How does a small protein hold on to a surface that is crowded with charge? The site in question, on spermidine N(1)-acetyltransferase from Bacillaceae, mixed many acidic side chains with a few basic ones and a scattering of aliphatic and aromatic groups. A partner had to cover nonpolar surface while compensating the polar groups for any water it displaced. Here a 77-residue minibinder was set against that problem, one mutation at a time.

The target's sequence was: MNIRLLAKEDADVYFELRLRALKDHPESFILSYEEEYEKEIADIRNYFPSSQSEFVVGAFMESQLVGIVGFQQQKPLKVQHKGDIWGMYVAPEARGKGLGKKLLKAAVEQAFSKTNVLQIYLAVAAKNEGAKALYKSLGFTSYAYEKRALQVDGEFIDEEHMVLSIKSL

The binder began as: MSAREILERFIREARSAPTRNPGQAAGYRVLRRNGARAASILKEGDALYVRFKRSGEVVRMTKREHDVFVDYYIRPR

The predicted pose of the binder on its target:
Amino acid sequence: MNIRLLAKEDADVYFELRLRALKDHPESFILSYEEEYEKEIADIRNYFPSSQSEFVVGAFMESQLVGIVGFQQQKPLKVQHKGDIWGMYVAPEARGKGLGKKLLKAAVEQAFSKTNVLQIYLAVAAKNEGAKALYKSLGFTSYAYEKRALQVDGEFIDEEHMVLSIKSL
Amino acid sequence: MSAREILERFIREARSAPTRNPGQAAGYRVLRRNGARAASILKEGDALYVRFKRSGEVVRMTKREHDVFVDYYIRPR
Repeated sequence: MNIRLLAKEDADVYFELRLRALKDHPESFILSYEEEYEKEIADIRNYFPSSQSEFVVGAFMESQLVGIVGFQQQKPLKVQHKGDIWGMYVAPEARGKGLGKKLLKAAVEQAFSKTNVLQIYLAVAAKNEGAKALYKSLGFTSYAYEKRALQVDGEFIDEEHMVLSIKSL
Repeated sequence: MSAREILERFIREARSAPTRNPGQAAGYRVLRRNGARAASILKEGDALYVRFKRSGEVVRMTKREHDVFVDYYIRPR
């Protein structure tokens, strides 16, 4: 079990796992499989997020990428103290091993150590009690409820917005 | 809507949202409504272009337009 930052050389396996995530759990992502699968792999490689301010953490089981989570520092000058967690997914064959927590912890630690971010944000489906419990275990707290945040196959999905502040502001 | 107008509207709608996620959704909606969801970036020397795969149309971008398009279309969320 190996957890590391992804690089452009990982872009192909990353994109395969992301497309699987979008298909498996459309209620968890703002973009759909149908919107993403048409993107060119060359663009995914050339613009792969691999900087201190924007990156993806991957979890590997015996060389197979089985988990991902992304981070992005917000870009406008007035909000660069803020960042976002996005795109979290653990493949079913890798679940039940605490991998989601390990991925998220690695992304949060990377973000706080390598950027000047003071607050990290995410959104999660309101009904996803497992994910909310995971986020709370790392210190995230809910600060907003968004009705009808997504519509998937005619069904509206509410989201909770959560924030983690760097220890002692 | 011309390919140039599609790009300009994408940029405007993506940037007018209060945060990145609504901006991505707004930008994708512009592309979807105009049959332009499949797009890619082409570079020729210092010149930057977007190619809309469905129409085959190619539109030159400024650096600012390119950076917004990368942030709101190419990079995932």

Every structure and every change in binding described here was predicted by computation, and none was observed in an experiment. Each variant was built on the best design up to that point, the current lead, and ranked against it. At the outset, that was the starting design.

## Arginine 64

R64E ranked lower than the current lead. Arg64, in the binder's third helix, had no lasting contact with the target, yet with glutamate there the complex could not be modelled with confidence. Reversing the charge may have been unwelcome near such an acidic site, or it may have disturbed the binder itself. The contacts offered no explanation.

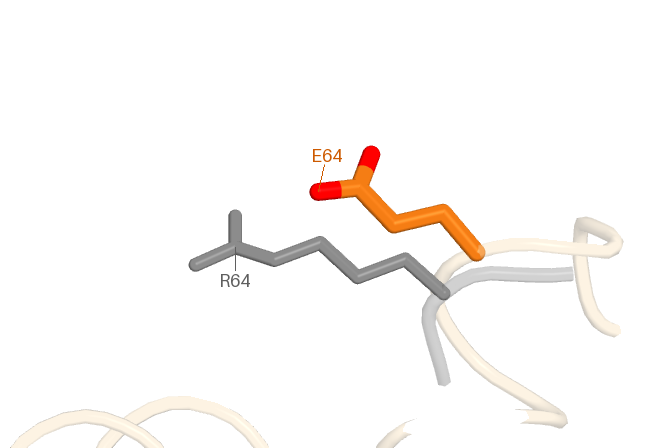
The R64E mutation, with the old side chain in gray and the new one in orange; target residues, blue in these close-ups, were too distant to be drawn here. Only one of the repeated predictions is pictured each time, with dashes for its possible hydrogen bonds; some don't hold up in repeat predictions, and the text doesn't count them.

## Isoleucine 11

With I11L, the ranking stayed about level. This position in the binder's first helix made no persistent contact with the target as either isoleucine or leucine. The two side chains are isomers of similar greasiness, so the exchange presumably changed little that mattered. The current lead kept its isoleucine.

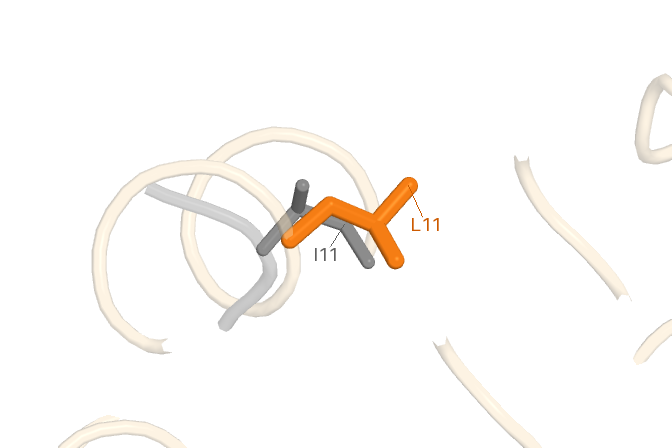
The I11L mutation, with no target residue near enough to show.

## Histidine 66

H66Y ranked far lower. From the binder's third helix, His66 had both lain against the target's Tyr47 and formed a hydrogen bond with it. The variant gave no reliable binding pose. Tyrosine is also aromatic and able to hydrogen bond, but it is longer and carries its polar group at the far tip, so it probably could not reproduce the fit of the smaller ring.

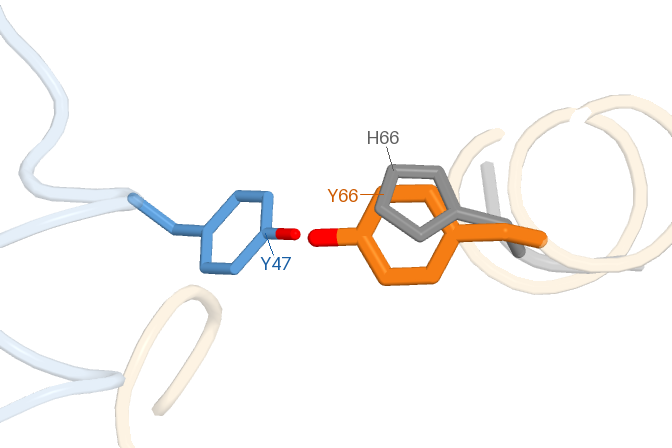
The H66Y mutation beside the target's Tyr47, with the variant overlaid on the earlier design's pose.

## Arginine 75

Next came R75A, which ranked below the current lead. Arg75, in the binder's terminal loop, had hydrogen bonded to the backbone of the target's Tyr47 and rested against Glu54 in a salt bridge, although it also lay near the like charge of the target's Lys75.

Alanine kept none of this, making a backbone hydrogen bond to the target's Lys39 as the pose shifted. The binder's Arg77 came to rest on the target's Gln72, while its Arg20 lost a hydrogen bond to that glutamine and its Pro76 left the target's Tyr14. The long side chain had apparently helped hold the binder in register.

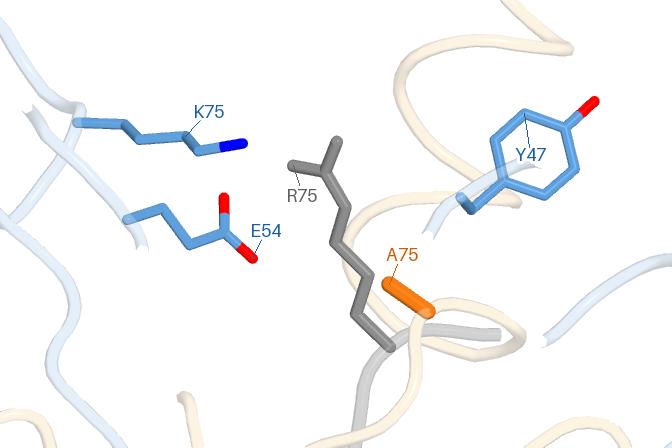
The R75A mutation, shown with the target's Tyr47, Glu54 and Lys75.

## Position 75 again

R75Q ranked roughly even with the current lead and was not carried forward. Glutamine preserved the hydrogen bond to the backbone of the target's Tyr47, while giving up both the salt bridge to Glu54 and the unfavorable proximity to the target's Lys75. Set beside the alanine result, this suggested that reaching that backbone mattered more than carrying a charge. Arginine's attraction and repulsion may have largely cancelled.

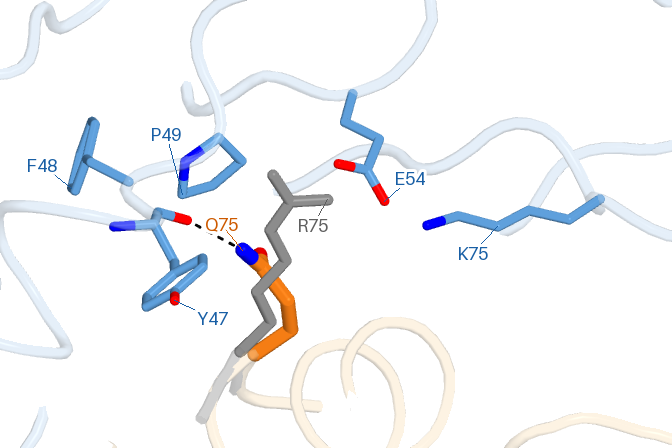
The R75Q mutation among the target's Tyr47, Phe48, Pro49, Glu54 and Lys75.

## Isoleucine 74

The I74A variant fell lower in the ranking. Ile74, at the end of the binder's third helix, had nestled against the target's Asp43 and Tyr47. Once it was trimmed to a methyl group, the binder's placement became uncertain. A likely reason was the loss of nonpolar bulk against the tyrosine, which alanine was too small to supply.

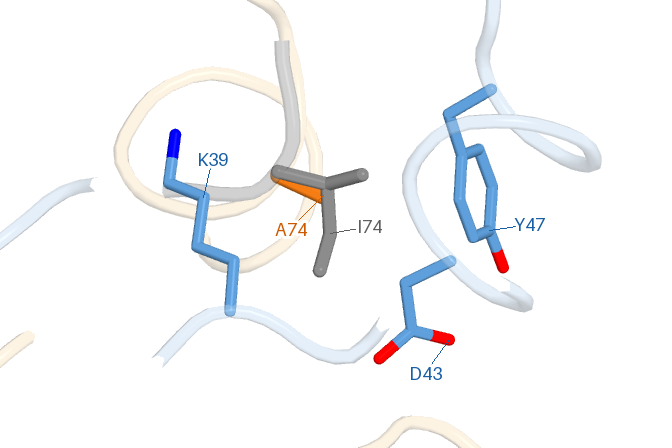
The I74A mutation, with the target's Lys39, Asp43 and Tyr47.

## Arginine 20

R20Y also ranked lower. Arg20, in the binder's second helix, had made a hydrogen bond to Gln72, on a strand of the target. No dependable pose emerged for the tyrosine variant, so its contacts could not be read. A rigid ring may have fitted poorly where a flexible chain had been, or the missing charge or hydrogen bond may have mattered. This variant could not separate those possibilities.

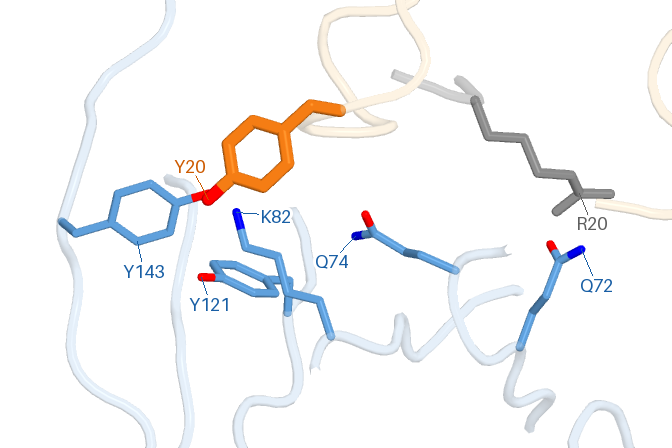
The R20Y mutation, overlaid on the earlier design's pose, with the target's Gln72, Gln74, Lys82, Tyr121 and Tyr143.

## Arginine 77

R77Y left the ranking essentially unchanged. At the binder's C-terminus, arginine and tyrosine alike lay against the target's Trp86 and used their backbone to hydrogen bond with its Arg18. The binder's Ile74 added a backbone hydrogen bond to the target's Lys39, to no evident benefit. Either large side chain seemed able to cover the tryptophan, and the current lead retained arginine.

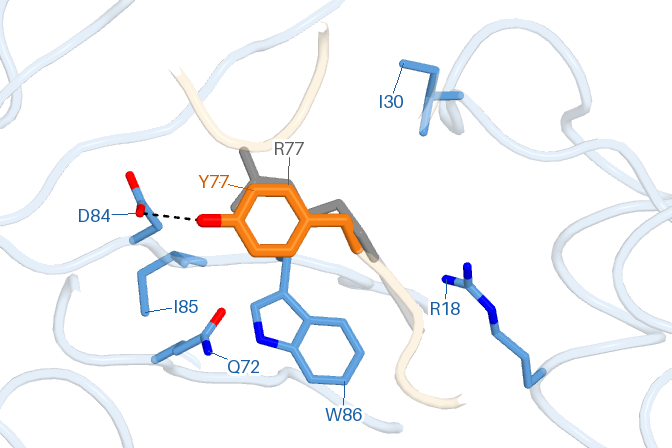
The R77Y mutation amid the target's Arg18, Ile30, Gln72, Asp84, Ile85 and Trp86.

## Glutamine 24

Q24L ranked far higher and became the current lead. Gln24, in the binder's second helix, had only grazed the target's Leu31. Leucine settled against both Ile30 and Leu31, neighbors in a target loop. Replacing a polar amide with a branched hydrocarbon plausibly let this greasy patch be shielded from water without burying an unsatisfied polar group.

The rest of the interface adjusted. The binder's Pro76 moved from the target's Tyr14 to Leu31, and its Arg75 traded close packing on the target's Glu54 for Pro49. The binder's Arg37 gained a hydrogen bond to the backbone of the target's Glu34. Meanwhile its Arg20 let go of the target's Gln72, so that bond was evidently dispensable, at least in this background.

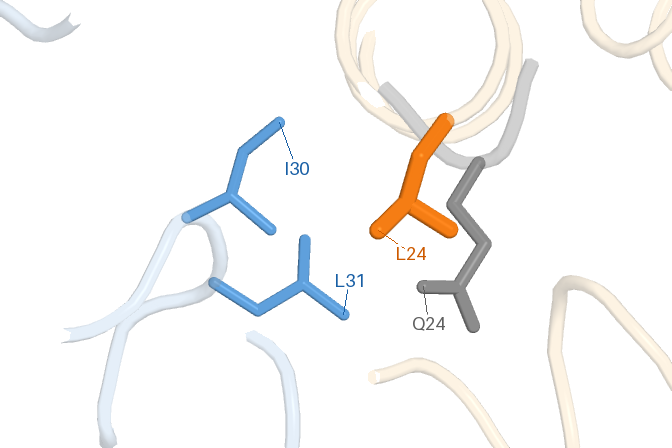
The Q24L mutation next to the target's Ile30 and Leu31.

## Asparagine 21

N21L, made on the new lead, ranked far lower. Asn21 sat about a helical turn from the binder's Leu24 and touched the target's Ile30, as did its replacement. Elsewhere, the binder's Arg37 lost its bond to the target's Glu34 backbone, its Lys53 stopped resting on Glu40, and its Arg77 slipped off Gln72.

The local contact did not account for so large a drop. Asparagine may have supported the shape of the helix, or leucine may have nudged the binder out of position. A hydrophobic neighbor was evidently not reason enough to make a residue hydrophobic.

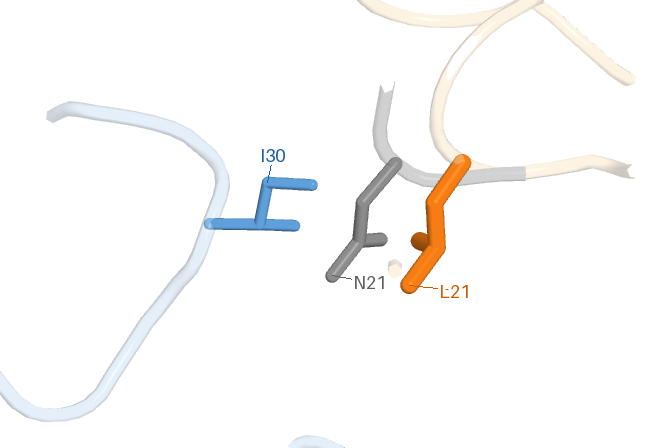
The N21L mutation beside the target's Ile30.

## Serine 40

S40I likewise ranked well below the current lead. On the binder's first strand, serine and isoleucine each lay against the target's Glu40. The binder's Asp71, Arg75 and Pro76 picked up contacts with the target's Lys75, Glu54 and Trp86, respectively, but Pro76 left the target's Leu31 and the binder's Arg37 lost its hydrogen bond to the Glu34 backbone. A bulky hydrocarbon may have crowded the glutamate and kept water from its charge, whereas a small polar residue left it room.

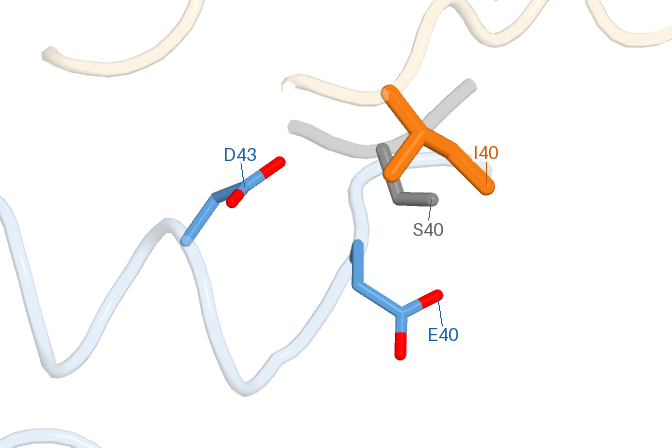
The S40I mutation, with the target's Glu40 and Asp43.

## Glycine 27

G27A ranked far higher, and the current lead now carried both Q24L and G27A. Neither glycine nor alanine at this position in the binder's second helix made sustained contact with the target. The only interface change was the loss of the hydrogen bond from the binder's Arg37 to the target's Glu34 backbone, so the contacts did not explain the gain. That loss was also unlikely to explain the preceding drops by itself.

Alanine favors a helix much more than glycine does. One reasonable inference was that it steadied the segment presenting the binder's Leu24 and Tyr28 to the target.

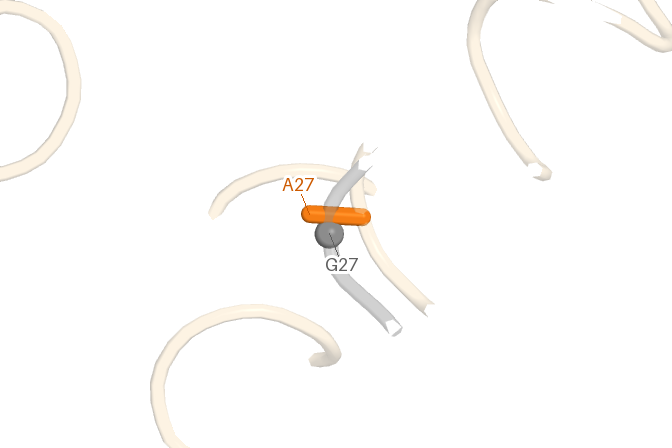
The G27A mutation, with no target residue close enough to appear.

## Tyrosine 28

Y28F ranked lower than this doubly mutated lead. Tyr28, in the binder's second helix, had stretched across the target's Leu31, Glu35 and Lys39 and hydrogen bonded to the lysine. Phenylalanine stayed against Leu31 and Glu35 but lost Lys39 altogether. The binder's Leu24 also came off the target's Ile30, and a new salt bridge from the binder's Arg77 to the target's Asp84 did not make up the difference. Since the mutation removed only a hydroxyl, that group probably tied the ring to the lysine.

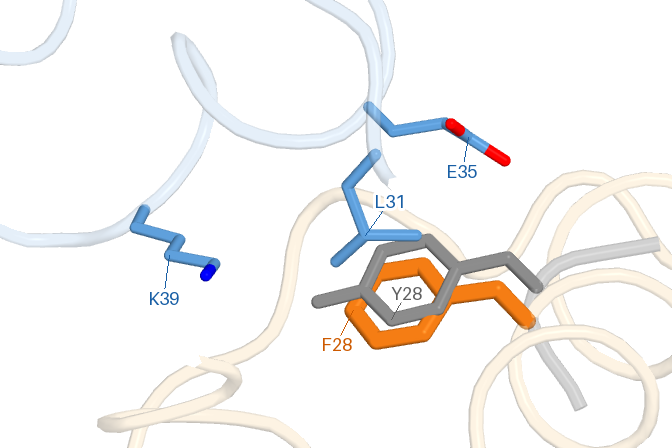
The Y28F mutation, shown with the target's Leu31, Glu35 and Lys39.

## Position 28 again

Y28T, too, ranked lower. Like phenylalanine, threonine touched the target's Leu31 and Glu35 without engaging Lys39. The binder's Arg37 regained its bond to the target's Glu34 backbone but drew away from Glu35, and the binder's Arg75 left Pro49. Threonine has a hydroxyl, but holds it close to the main chain. Together, the substitutions suggested that this position needed both the polar group and the reach to deliver it.

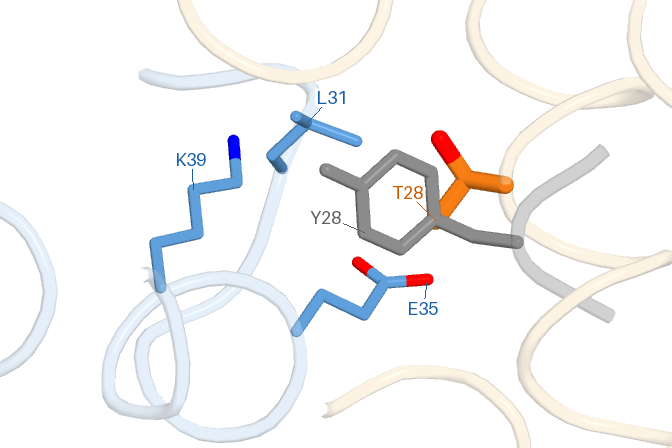
The Y28T mutation against the target's Leu31, Glu35 and Lys39.

## Lysine 53

K53Y ranked far below the current lead. From a binder loop, Lys53 had formed a salt bridge with the target's Glu40, whereas tyrosine found no stable partner. The adjacent Arg54 lost its own salt bridge to the target's Glu38, and the binder's Arg37 and Arg75 parted from the target's Glu35 and Pro49. New links from the binder's Arg32 to the target's Glu35, and from its Asp71 to Gln72, did not compensate. Removing the positive charge seemed to loosen the binder's hold on this acidic loop.

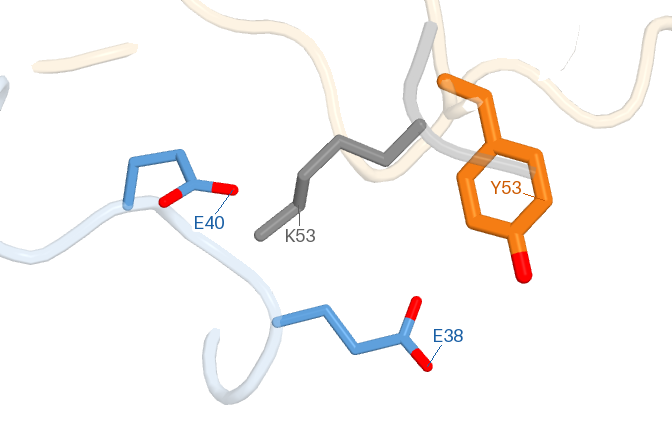
The K53Y mutation near the target's Glu38 and Glu40.

## What the target asked for

The best design overall carried just Q24L and G27A. It ranked far higher than the starting design, and its interface was predicted with confidence.

Its sequence was: MSAREILERFIREARSAPTRNPGLAAAYRVLRRNGARAASILKEGDALYVRFKRSGEVVRMTKREHDVFVDYYIRPR

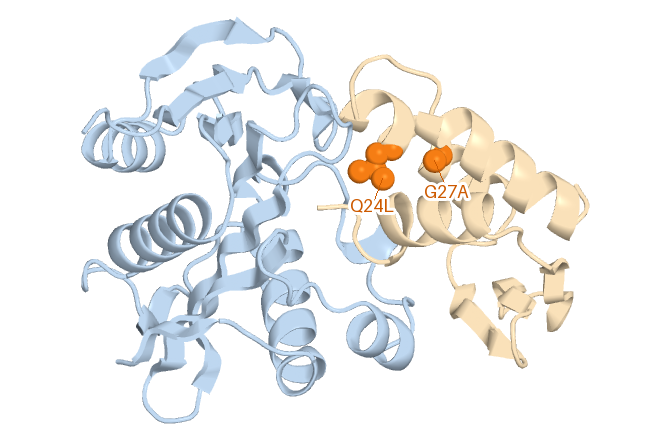
The whole final complex, with the target in pale blue, the binder in pale orange, and the side chains that differ from the start as orange spheres.

The predictions favored leucine at binder position 24 to cover the target's Ile30 and Leu31, with helix-forming alanine at 27 and a tyrosine at 28 whose hydroxyl reached the target's Lys39. Around the target's Tyr47, they favored a compact, hydrogen-bonding histidine at binder position 66, nonpolar bulk at 74, and a side chain at 75 that could donate a hydrogen bond to the target's backbone. The binder's Ile41, Lys43 and Val70 also met that tyrosine, but were never varied.

Facing the target's acidic loop, the preferred binder residues were a small polar serine at 40 and a positive lysine at 53, with the untested Arg54 pairing alongside. Binder position 77 accepted either arginine or tyrosine against the target's Trp86.

The changes to avoid, as far as predicted binding went, were tyrosine at binder positions 20, 53 or 66, a larger hydrophobic residue at 21 or 40, truncation to alanine at 74 or 75, loss of the hydroxyl or its reach at 28, and charge reversal at 64.